# Side-chain edits in a minibinder against a bacterial InsH transposase domain

The target is a bacterial transposase InsH N-terminal domain-containing protein.

Target sequence: MRGHDAIQSSWFSYVSLEERIPKQHPLRRLRLLVDGVLASMDAVFAERYSHTGRPSIAPEKLLRALLLQVLYTVRSERQLMEQLDYNLLFRWFVGLGIDDAVWERSVFSANRERLLSEALSREFFERVLAIADS

Starting binder sequence: MLRMIFNAMKKAMIEFAREFPEETRGLRERYKELIKDYEEDLEKNKDDPGEASTLAFYIASGKGALDGVMIVEAERAAQ

The predicted pose of the binder on its target:
Amino acid sequence: MRGHDAIQSSWFSYVSLEERIPKQHPLRRLRLLVDGVLASMDAVFAERYSHTGRPSIAPEKLLRALLLQVLYTVRSERQLMEQLDYNLLFRWFVGLGIDDAVWERSVFSANRERLLSEALSREFFERVLAIADS
Amino acid sequence: MLRMIFNAMKKAMIEFAREFPEETRGLRERYKELIKDYEEDLEKNKDDPGEASTLAFYIASGKGALDGVMIVEAERAAQ
Repeated sequence: MRGHDAIQSSWFSYVSLEERIPKQHPLRRLRLLVDGVLASMDAVFAERYSHTGRPSIAPEKLLRALLLQVLYTVRSERQLMEQLDYNLLFRWFVGLGIDDAVWERSVFSANRERLLSEALSREFFERVLAIADS
Repeated sequence: MLRMIFNAMKKAMIEFAREFPEETRGLRERYKELIKDYEEDLEKNKDDPGEASTLAFYIASGKGALDGVMIVEAERAAQ
């Protein structure tokens, strides 16, 4: 005998992304390391962009998104943008709030190409390795 | 740069796979396929320096993560 499916639905709900991610989730440890590295780079970012202004995608969010793409084997940047649209774990890790619009793929690709050609990405990975070795 | 990216992703994946082995099921094969796809794309785009640089980043990252998964798999097989 099959029971009735009772669904509670709401047109509007307040959601805290921080509260939705399990405290034990392995990405929390990775996020702490990455955020520490990025915080140590605040002065580097400020000096780099003092005359030209910040790019349309914050380099911090871009670097987090690139790590997710590799860790979760997301095959294309189109699929990565799709995941960022619906996947609360990915949004939390990258630093996109629930109401933040996900970037267009072409905007993401252009920002990624620019970032990866810059010394900023080298500095980021050097600091990641330095922390992991200590 | 590419060596640093490889090593960083390898270390990250070792930490991830040790803590959450159930989350790594099938990852070795998925990384191998992902790397193969990127290497094919790189060959098609080797005359585009920006695209080639981007694909090299993804290949190095993927290979690092693959090494990490395989190291943890080997550790578990020895237990």

All structures and changes in binding described here are computed, and none is measured.

(1) S61D, in the binder's third helix, is predicted to make it bind the target worse. The serine rests against target V70, whereas the aspartate candidate cannot be placed reliably on the target. A charge beside this nonpolar side chain is probably costly to bury. The starting design remains the parent sequence.

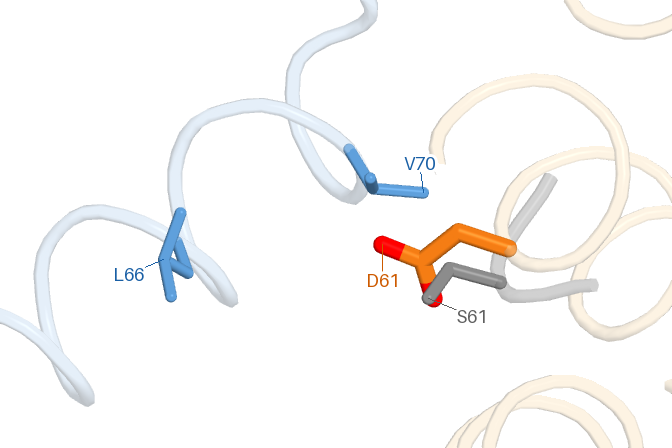
S61D beside target L66 and V70, with the old side chain in gray, the new one in orange and target residues in blue. Each close-up shows one of several predicted models, with close polar atoms joined by dashes; the description keeps to bonds found in a majority of the models.

(2) With N7I and A8W installed in the first helix and L34D in the second, the candidate is expected to be an equivalent binder. Position 7 keeps its contact with target L129, while W8 leaves that residue for target V34, L67, F125 and V128. D34 gives up target T73 and forms a salt bridge with target R75. The new contacts bring no net benefit, and the edits are dropped.

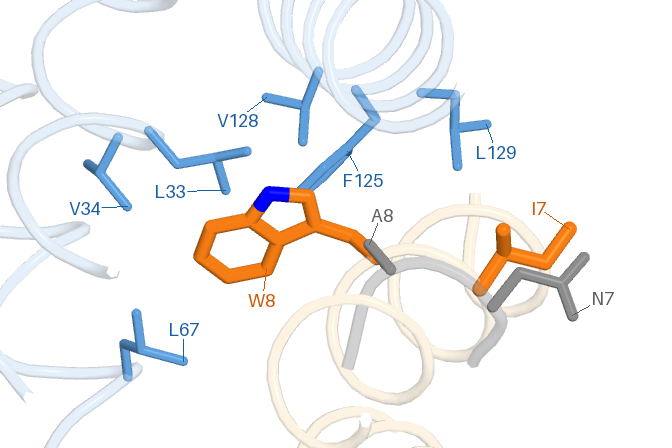
A8W and N7I among target L33, V34, L67, F125, V128 and L129.

(3) If the binder undergoes L27N and R30S in the second helix and T54H in the third, its complex is predicted to form less readily. In the parent sequence, L27 grazes target T73, R30 hydrogen bonds to it, and T54 hydrogen bonds to target R112. Losing either bond could matter, but the candidate has no dependable pose and no single edit can be blamed. None is retained.

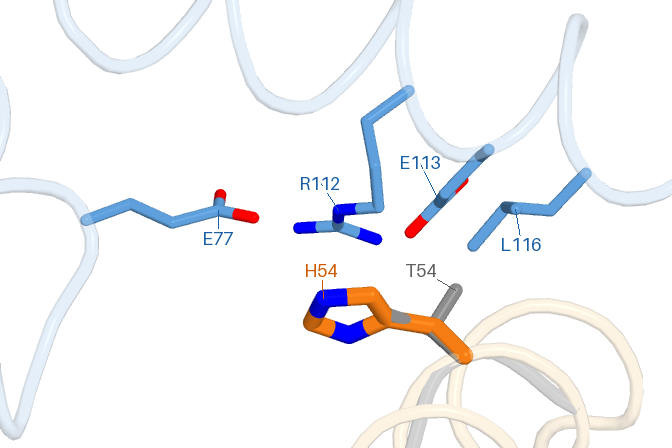
T54H, overlaid on the parent's pose, near target E77, R112, E113 and L116.

(4) L34N leaves predicted binding about the same. The leucine lies against target T73 and R75, and the asparagine keeps only T73. Binder R30 also loses its packing against T73, and binder Y31 its hydrogen bond to the backbone of target V70. These contacts appear to count for little in this pose, and the parent sequence stands.

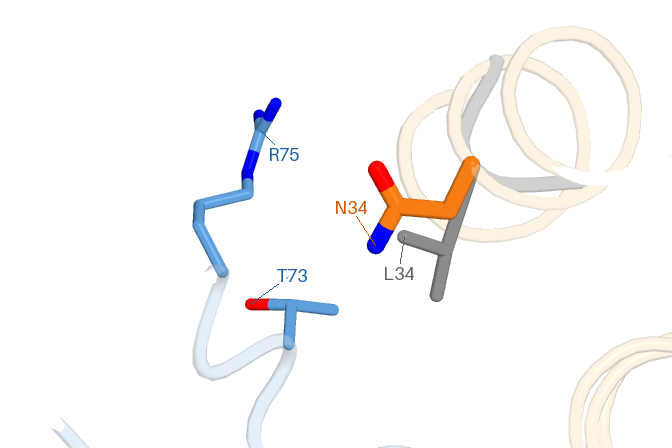
L34N near target T73 and R75, with the parent overlaid on the new pose.

(5) With N7V in the first helix, the modelled binder is on a par with its parent. Valine touches target L129 as asparagine does, while binder M9 loses contact with target L67. A more hydrophobic residue here seems to offer no advantage, and the edit is set aside.

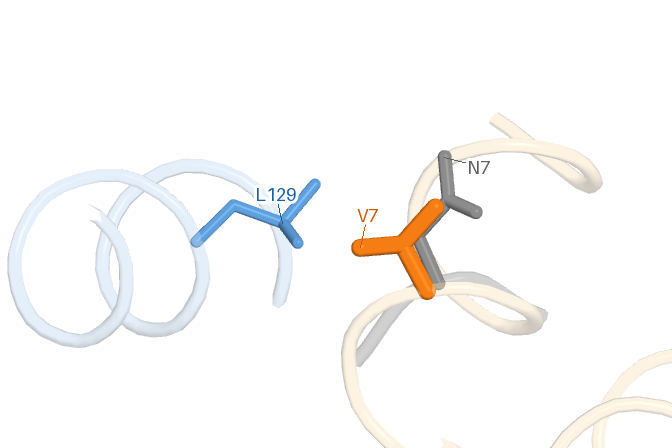
N7V beside target L129.

(6) If the second helix undergoes D37K, the complex is expected to form about as readily. D37 makes a salt bridge with target R75, whereas the lysine has no lasting target contact. The bridge is probably worth little, as is common where water competes for both charges. The parent sequence keeps D37.

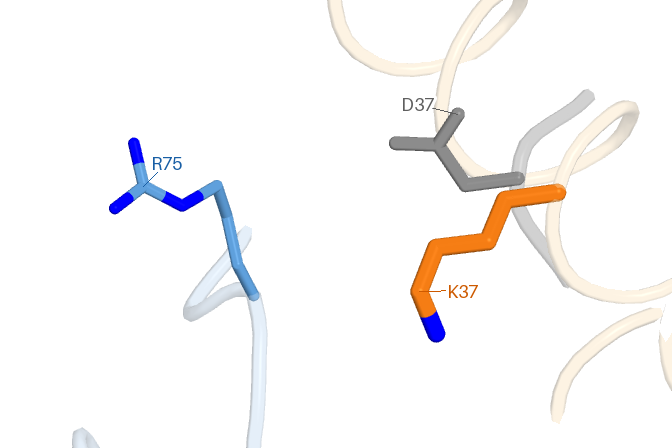
D37K beside target R75.

(7) Y58K, in the third helix, is predicted to make the binder bind far better. The tyrosine lies against target L66 and Q69 and hydrogen bonds to target Q69 and E77. The lysine keeps a bond to Q69 and leans on target V70, and the binder shifts position. Its M1, L2 and L34 now reach target L120, F124 and V70, respectively, while its Y31 loses the bond to the V70 backbone and its L34 leaves target R75. A slender, flexible chain may allow a fit that the ring obstructs, and its positive charge may suit nearby target E77. This candidate becomes the parent sequence.

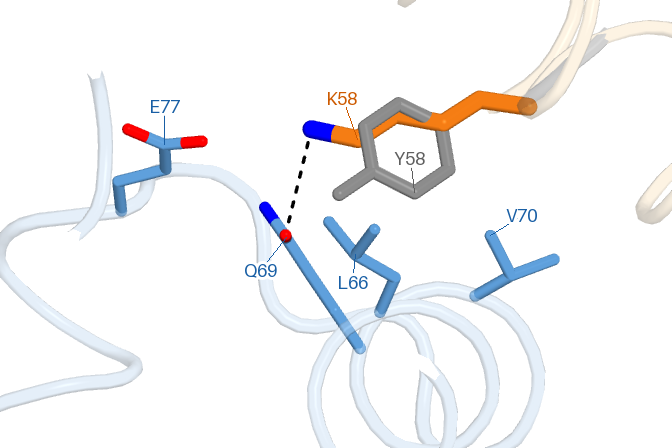
Y58K among target L66, Q69, V70 and E77, with the parent overlaid on the new pose.

(8) With E19W in the first helix, F20I in the following loop and S53K in the third helix, the candidate is computed to be a comparable binder. W19 trades a salt bridge with target R29 for contact with target P26, and I20 loses the phenylalanine's contacts with both. K53 only brushes target S117, where serine meets target L116 and L120. New contacts from binder M9 and M13 to target V70 and L71 may offset these losses. The edits are not carried forward.

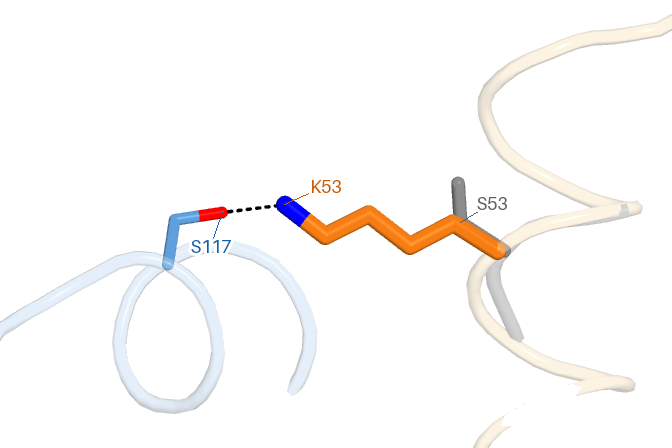
S53K near target S117, with the parent overlaid on the new pose.

(9) If the binder undergoes T54W, its complex is predicted to form far less readily. Tryptophan preserves the threonine's packing against target R112 and L116 and adds target L66, but loses the hydrogen bond to R112. The pose moves, separating binder M1 from target M41 and L120, and binder L2 from target F124. The site appears to suit a small hydrogen-bonding residue, and T54 stays.

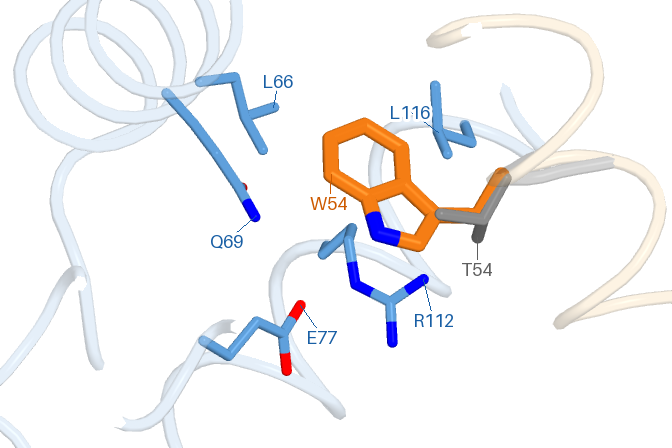
T54W among target L66, Q69, E77, R112 and L116, with the parent overlaid on the new pose.

(10) R30D, S53G and K58Y together make predicted binding far worse. D30 scarcely reaches target T73, on which the arginine rests, and G53 loses the serine's contacts with target L116 and L120. Y58 recovers its hydrogen bond to target E77, but the binder shifts and its N terminus leaves target M41, L120 and F124. Candidate 7 points to the returning tyrosine as a likely cause, although the other edits may contribute. All are discarded.

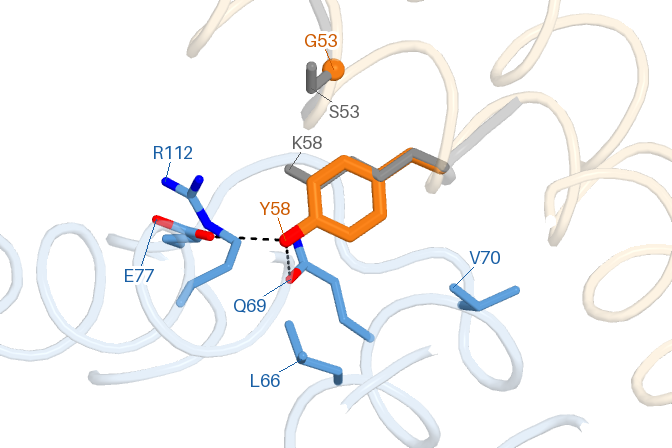
K58Y and S53G with target L66, Q69, V70, E77 and R112, the parent overlaid on the new pose.

(11) With M13V, D37F and T54E installed, one in each helix, the candidate is expected to be a far inferior binder. Position 13 remains at the fringe of target L71, and F37 replaces the salt bridge to target R75 with packing. E54 forms a salt bridge with target R112, but leaves target L116 and sits close to the like charge of target E77. The pose again shifts at the expense of the binder's N-terminal contacts. Repulsion from E77 is plausible, though T54E is not tested alone. The parent sequence is unchanged.

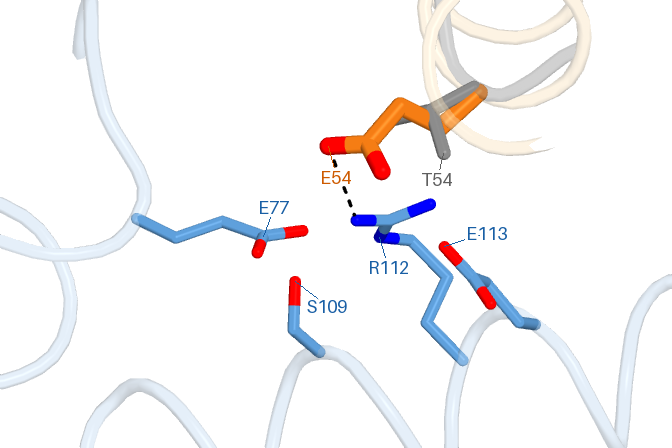
T54E among target E77, S109, R112 and E113, with the parent overlaid on the new pose.

(12) If the first helix undergoes I5R, the complex is computed to form far less readily. I5 only lightly touches target V37, M41 and L67, yet the arginine candidate has no reliable placement. These nonpolar surroundings probably cannot accommodate a long, charged side chain, so light contact need not mean that a position is free to vary. I5 is kept.

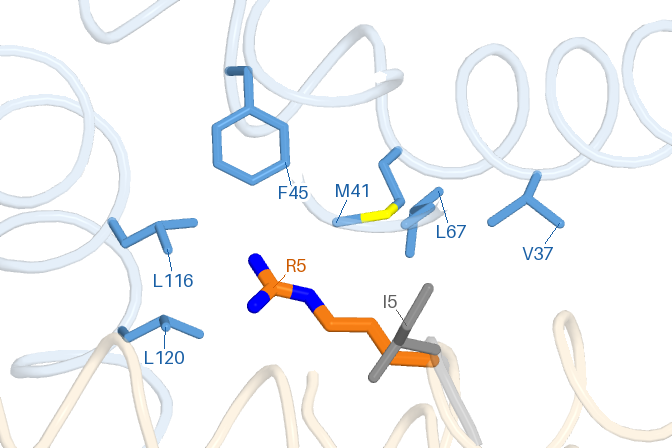
I5R, overlaid on the parent's pose, among target V37, M41, F45, L67, L116 and L120.

(13) G50R, near the start of the third helix, is predicted to make the binder bind better. Glycine hardly reaches target E113 and S117, whereas arginine lies against E113 and forms a salt bridge with it. Binder F16 also gains contact with target L33. The complementary charge is a reasonable explanation, and R50 joins K58 in the parent sequence.

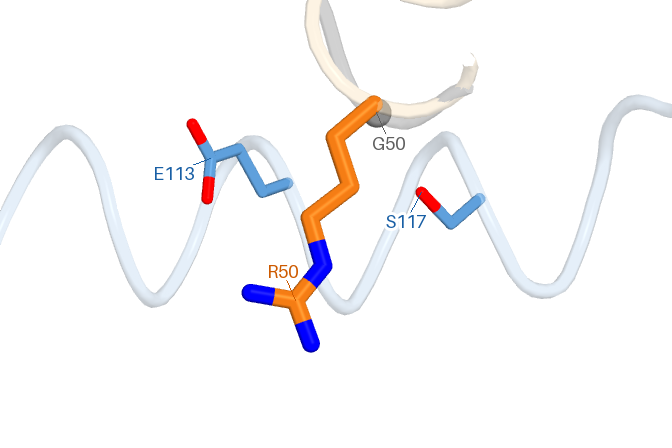
G50R beside target E113 and S117.

(14) With F6Y in the first helix, the modelled candidate is an inferior binder. Both rings rest against target I131, and the contacts do not explain the difference. The parent sequence stays as it is.

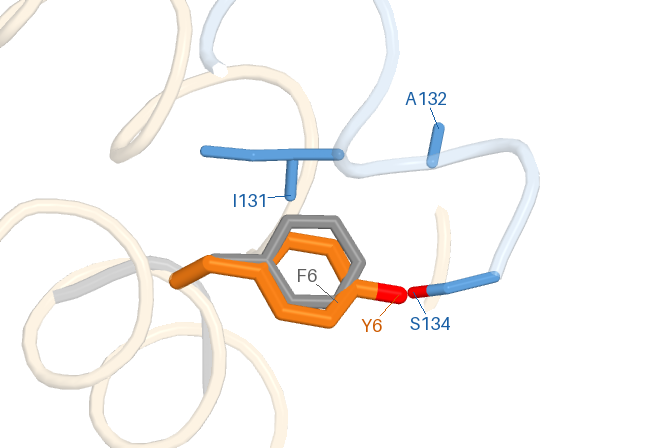
F6Y near target I131, A132 and S134.

(15) If the third helix undergoes F57E, the complex is expected to form far less readily. F57 sits against target L63, L67 and L116, while glutamate finds no stable partner. The binder moves, and its losses include the contact of M9 with target L71 and the hydrogen bond from R30 to target T73. The leucine cluster appears to need a large hydrophobic partner, and F57 is retained.

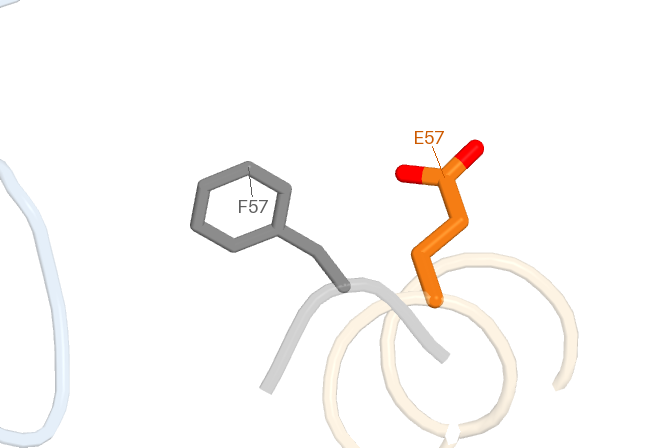
F57E, with the parent overlaid on the new pose and no target residue close enough to draw.

(16) F6Y, A8G and R50G together are predicted to make the binder bind better. Y6 keeps the contact with target I131, G8 has less contact with target V37 than alanine does, and G50 gives up the salt bridge to target E113. Elsewhere, binder I5 and A52 gain target L67 and L120, binder D48 approaches the like charge of E113, and binder D37 loses its bridge to target R75. Since F6Y alone is unfavorable and R50G undoes an earlier gain, A8G may help by letting the first helix settle closer. It is never tested alone, however, and the edits may depend on one another. All three enter the parent sequence.

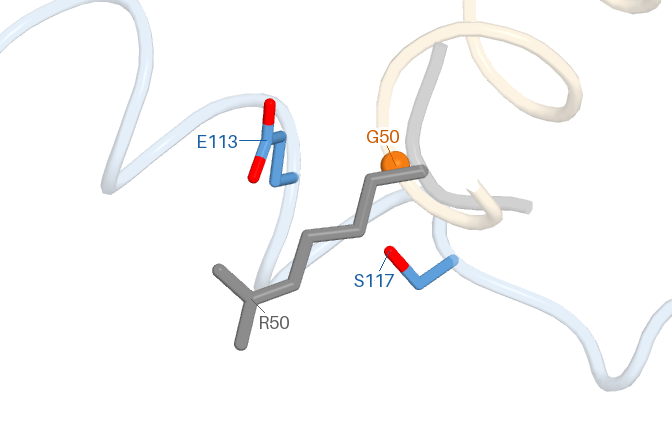
R50G beside target E113 and S117.

(17) With F16W in the first helix, the candidate is computed to be a poorer binder. Phenylalanine fits against target P26, L30 and L33, while tryptophan keeps P26 and turns toward target L71 and Y72. Binder M1 and M4 lose target V44, although binder M1 and L2 gain target L120. The larger ring probably disturbs the seating of the helix, and F16 stays.

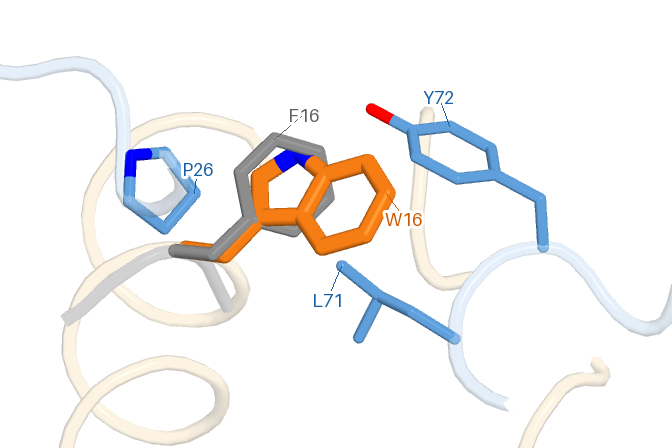
F16W near target P26, L71 and Y72, with the parent overlaid on the new pose.

(18) If the binder undergoes L2F near its N terminus, the complex is predicted to form about as readily. Leucine skims target V128 and I131, and phenylalanine makes fuller contact with target F124 and V128. The added packing brings no evident gain, and the edit is not adopted.

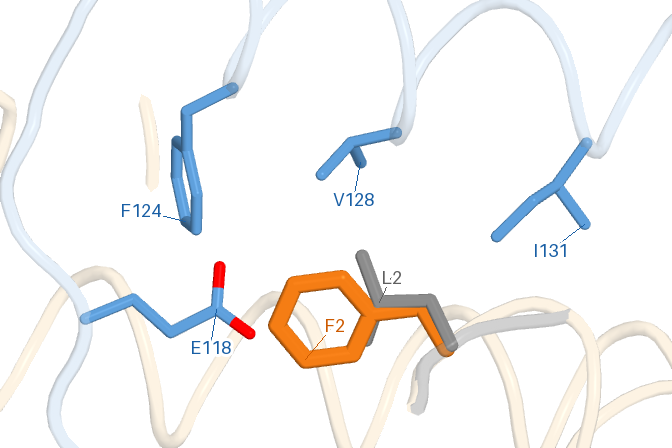
L2F among target E118, F124, V128 and I131.

The best design overall is candidate 16, which differs from the start by F6Y, A8G and Y58K. It is predicted to bind far better than the starting design, and its interface is modelled with confidence.

Final binder sequence: MLRMIYNGMKKAMIEFAREFPEETRGLRERYKELIKDYEEDLEKNKDDPGEASTLAFKIASGKGALDGVMIVEAERAAQ

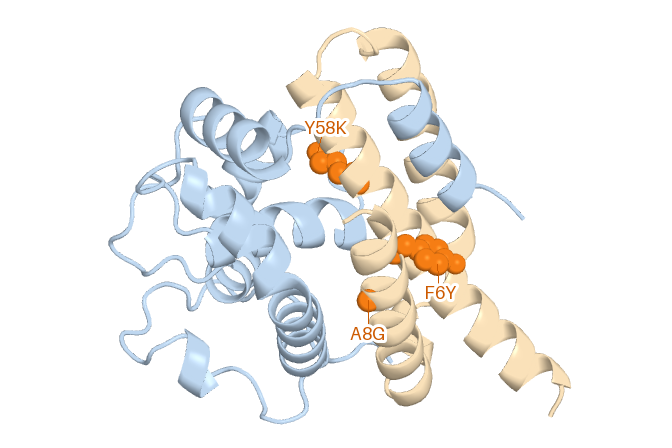
The final complex, with the target in pale blue, the binder in pale orange and the side chains that differ from the start as orange spheres.

Against this target, the predictions favor nonpolar side chains over a broad hydrophobic surface. Binder F57 covers target L67 and L116, binder I5 meets target M41 and L67, and binder F16 fits target P26, L30 and L33. Alongside them, the models prefer a small hydrogen-bonding threonine at 54, facing target R112, and lysine over tyrosine at 58, facing target Q69 and V70. Tyrosine at 6 and glycine at 8 are supported only in combination. Arginine at 50 helps in one background but is absent from the best design, and positions 2, 7, 34 and 37 tolerate the single edits tried.

The predictions argue against charged residues at binder positions 5, 57 and 61, against tryptophan at 16 or 54 and, less certainly, against glutamate at 54 beside target E77. They also give little reason to add bulk merely to gain contacts, since a larger side chain can improve local packing while displacing the rest of the binder.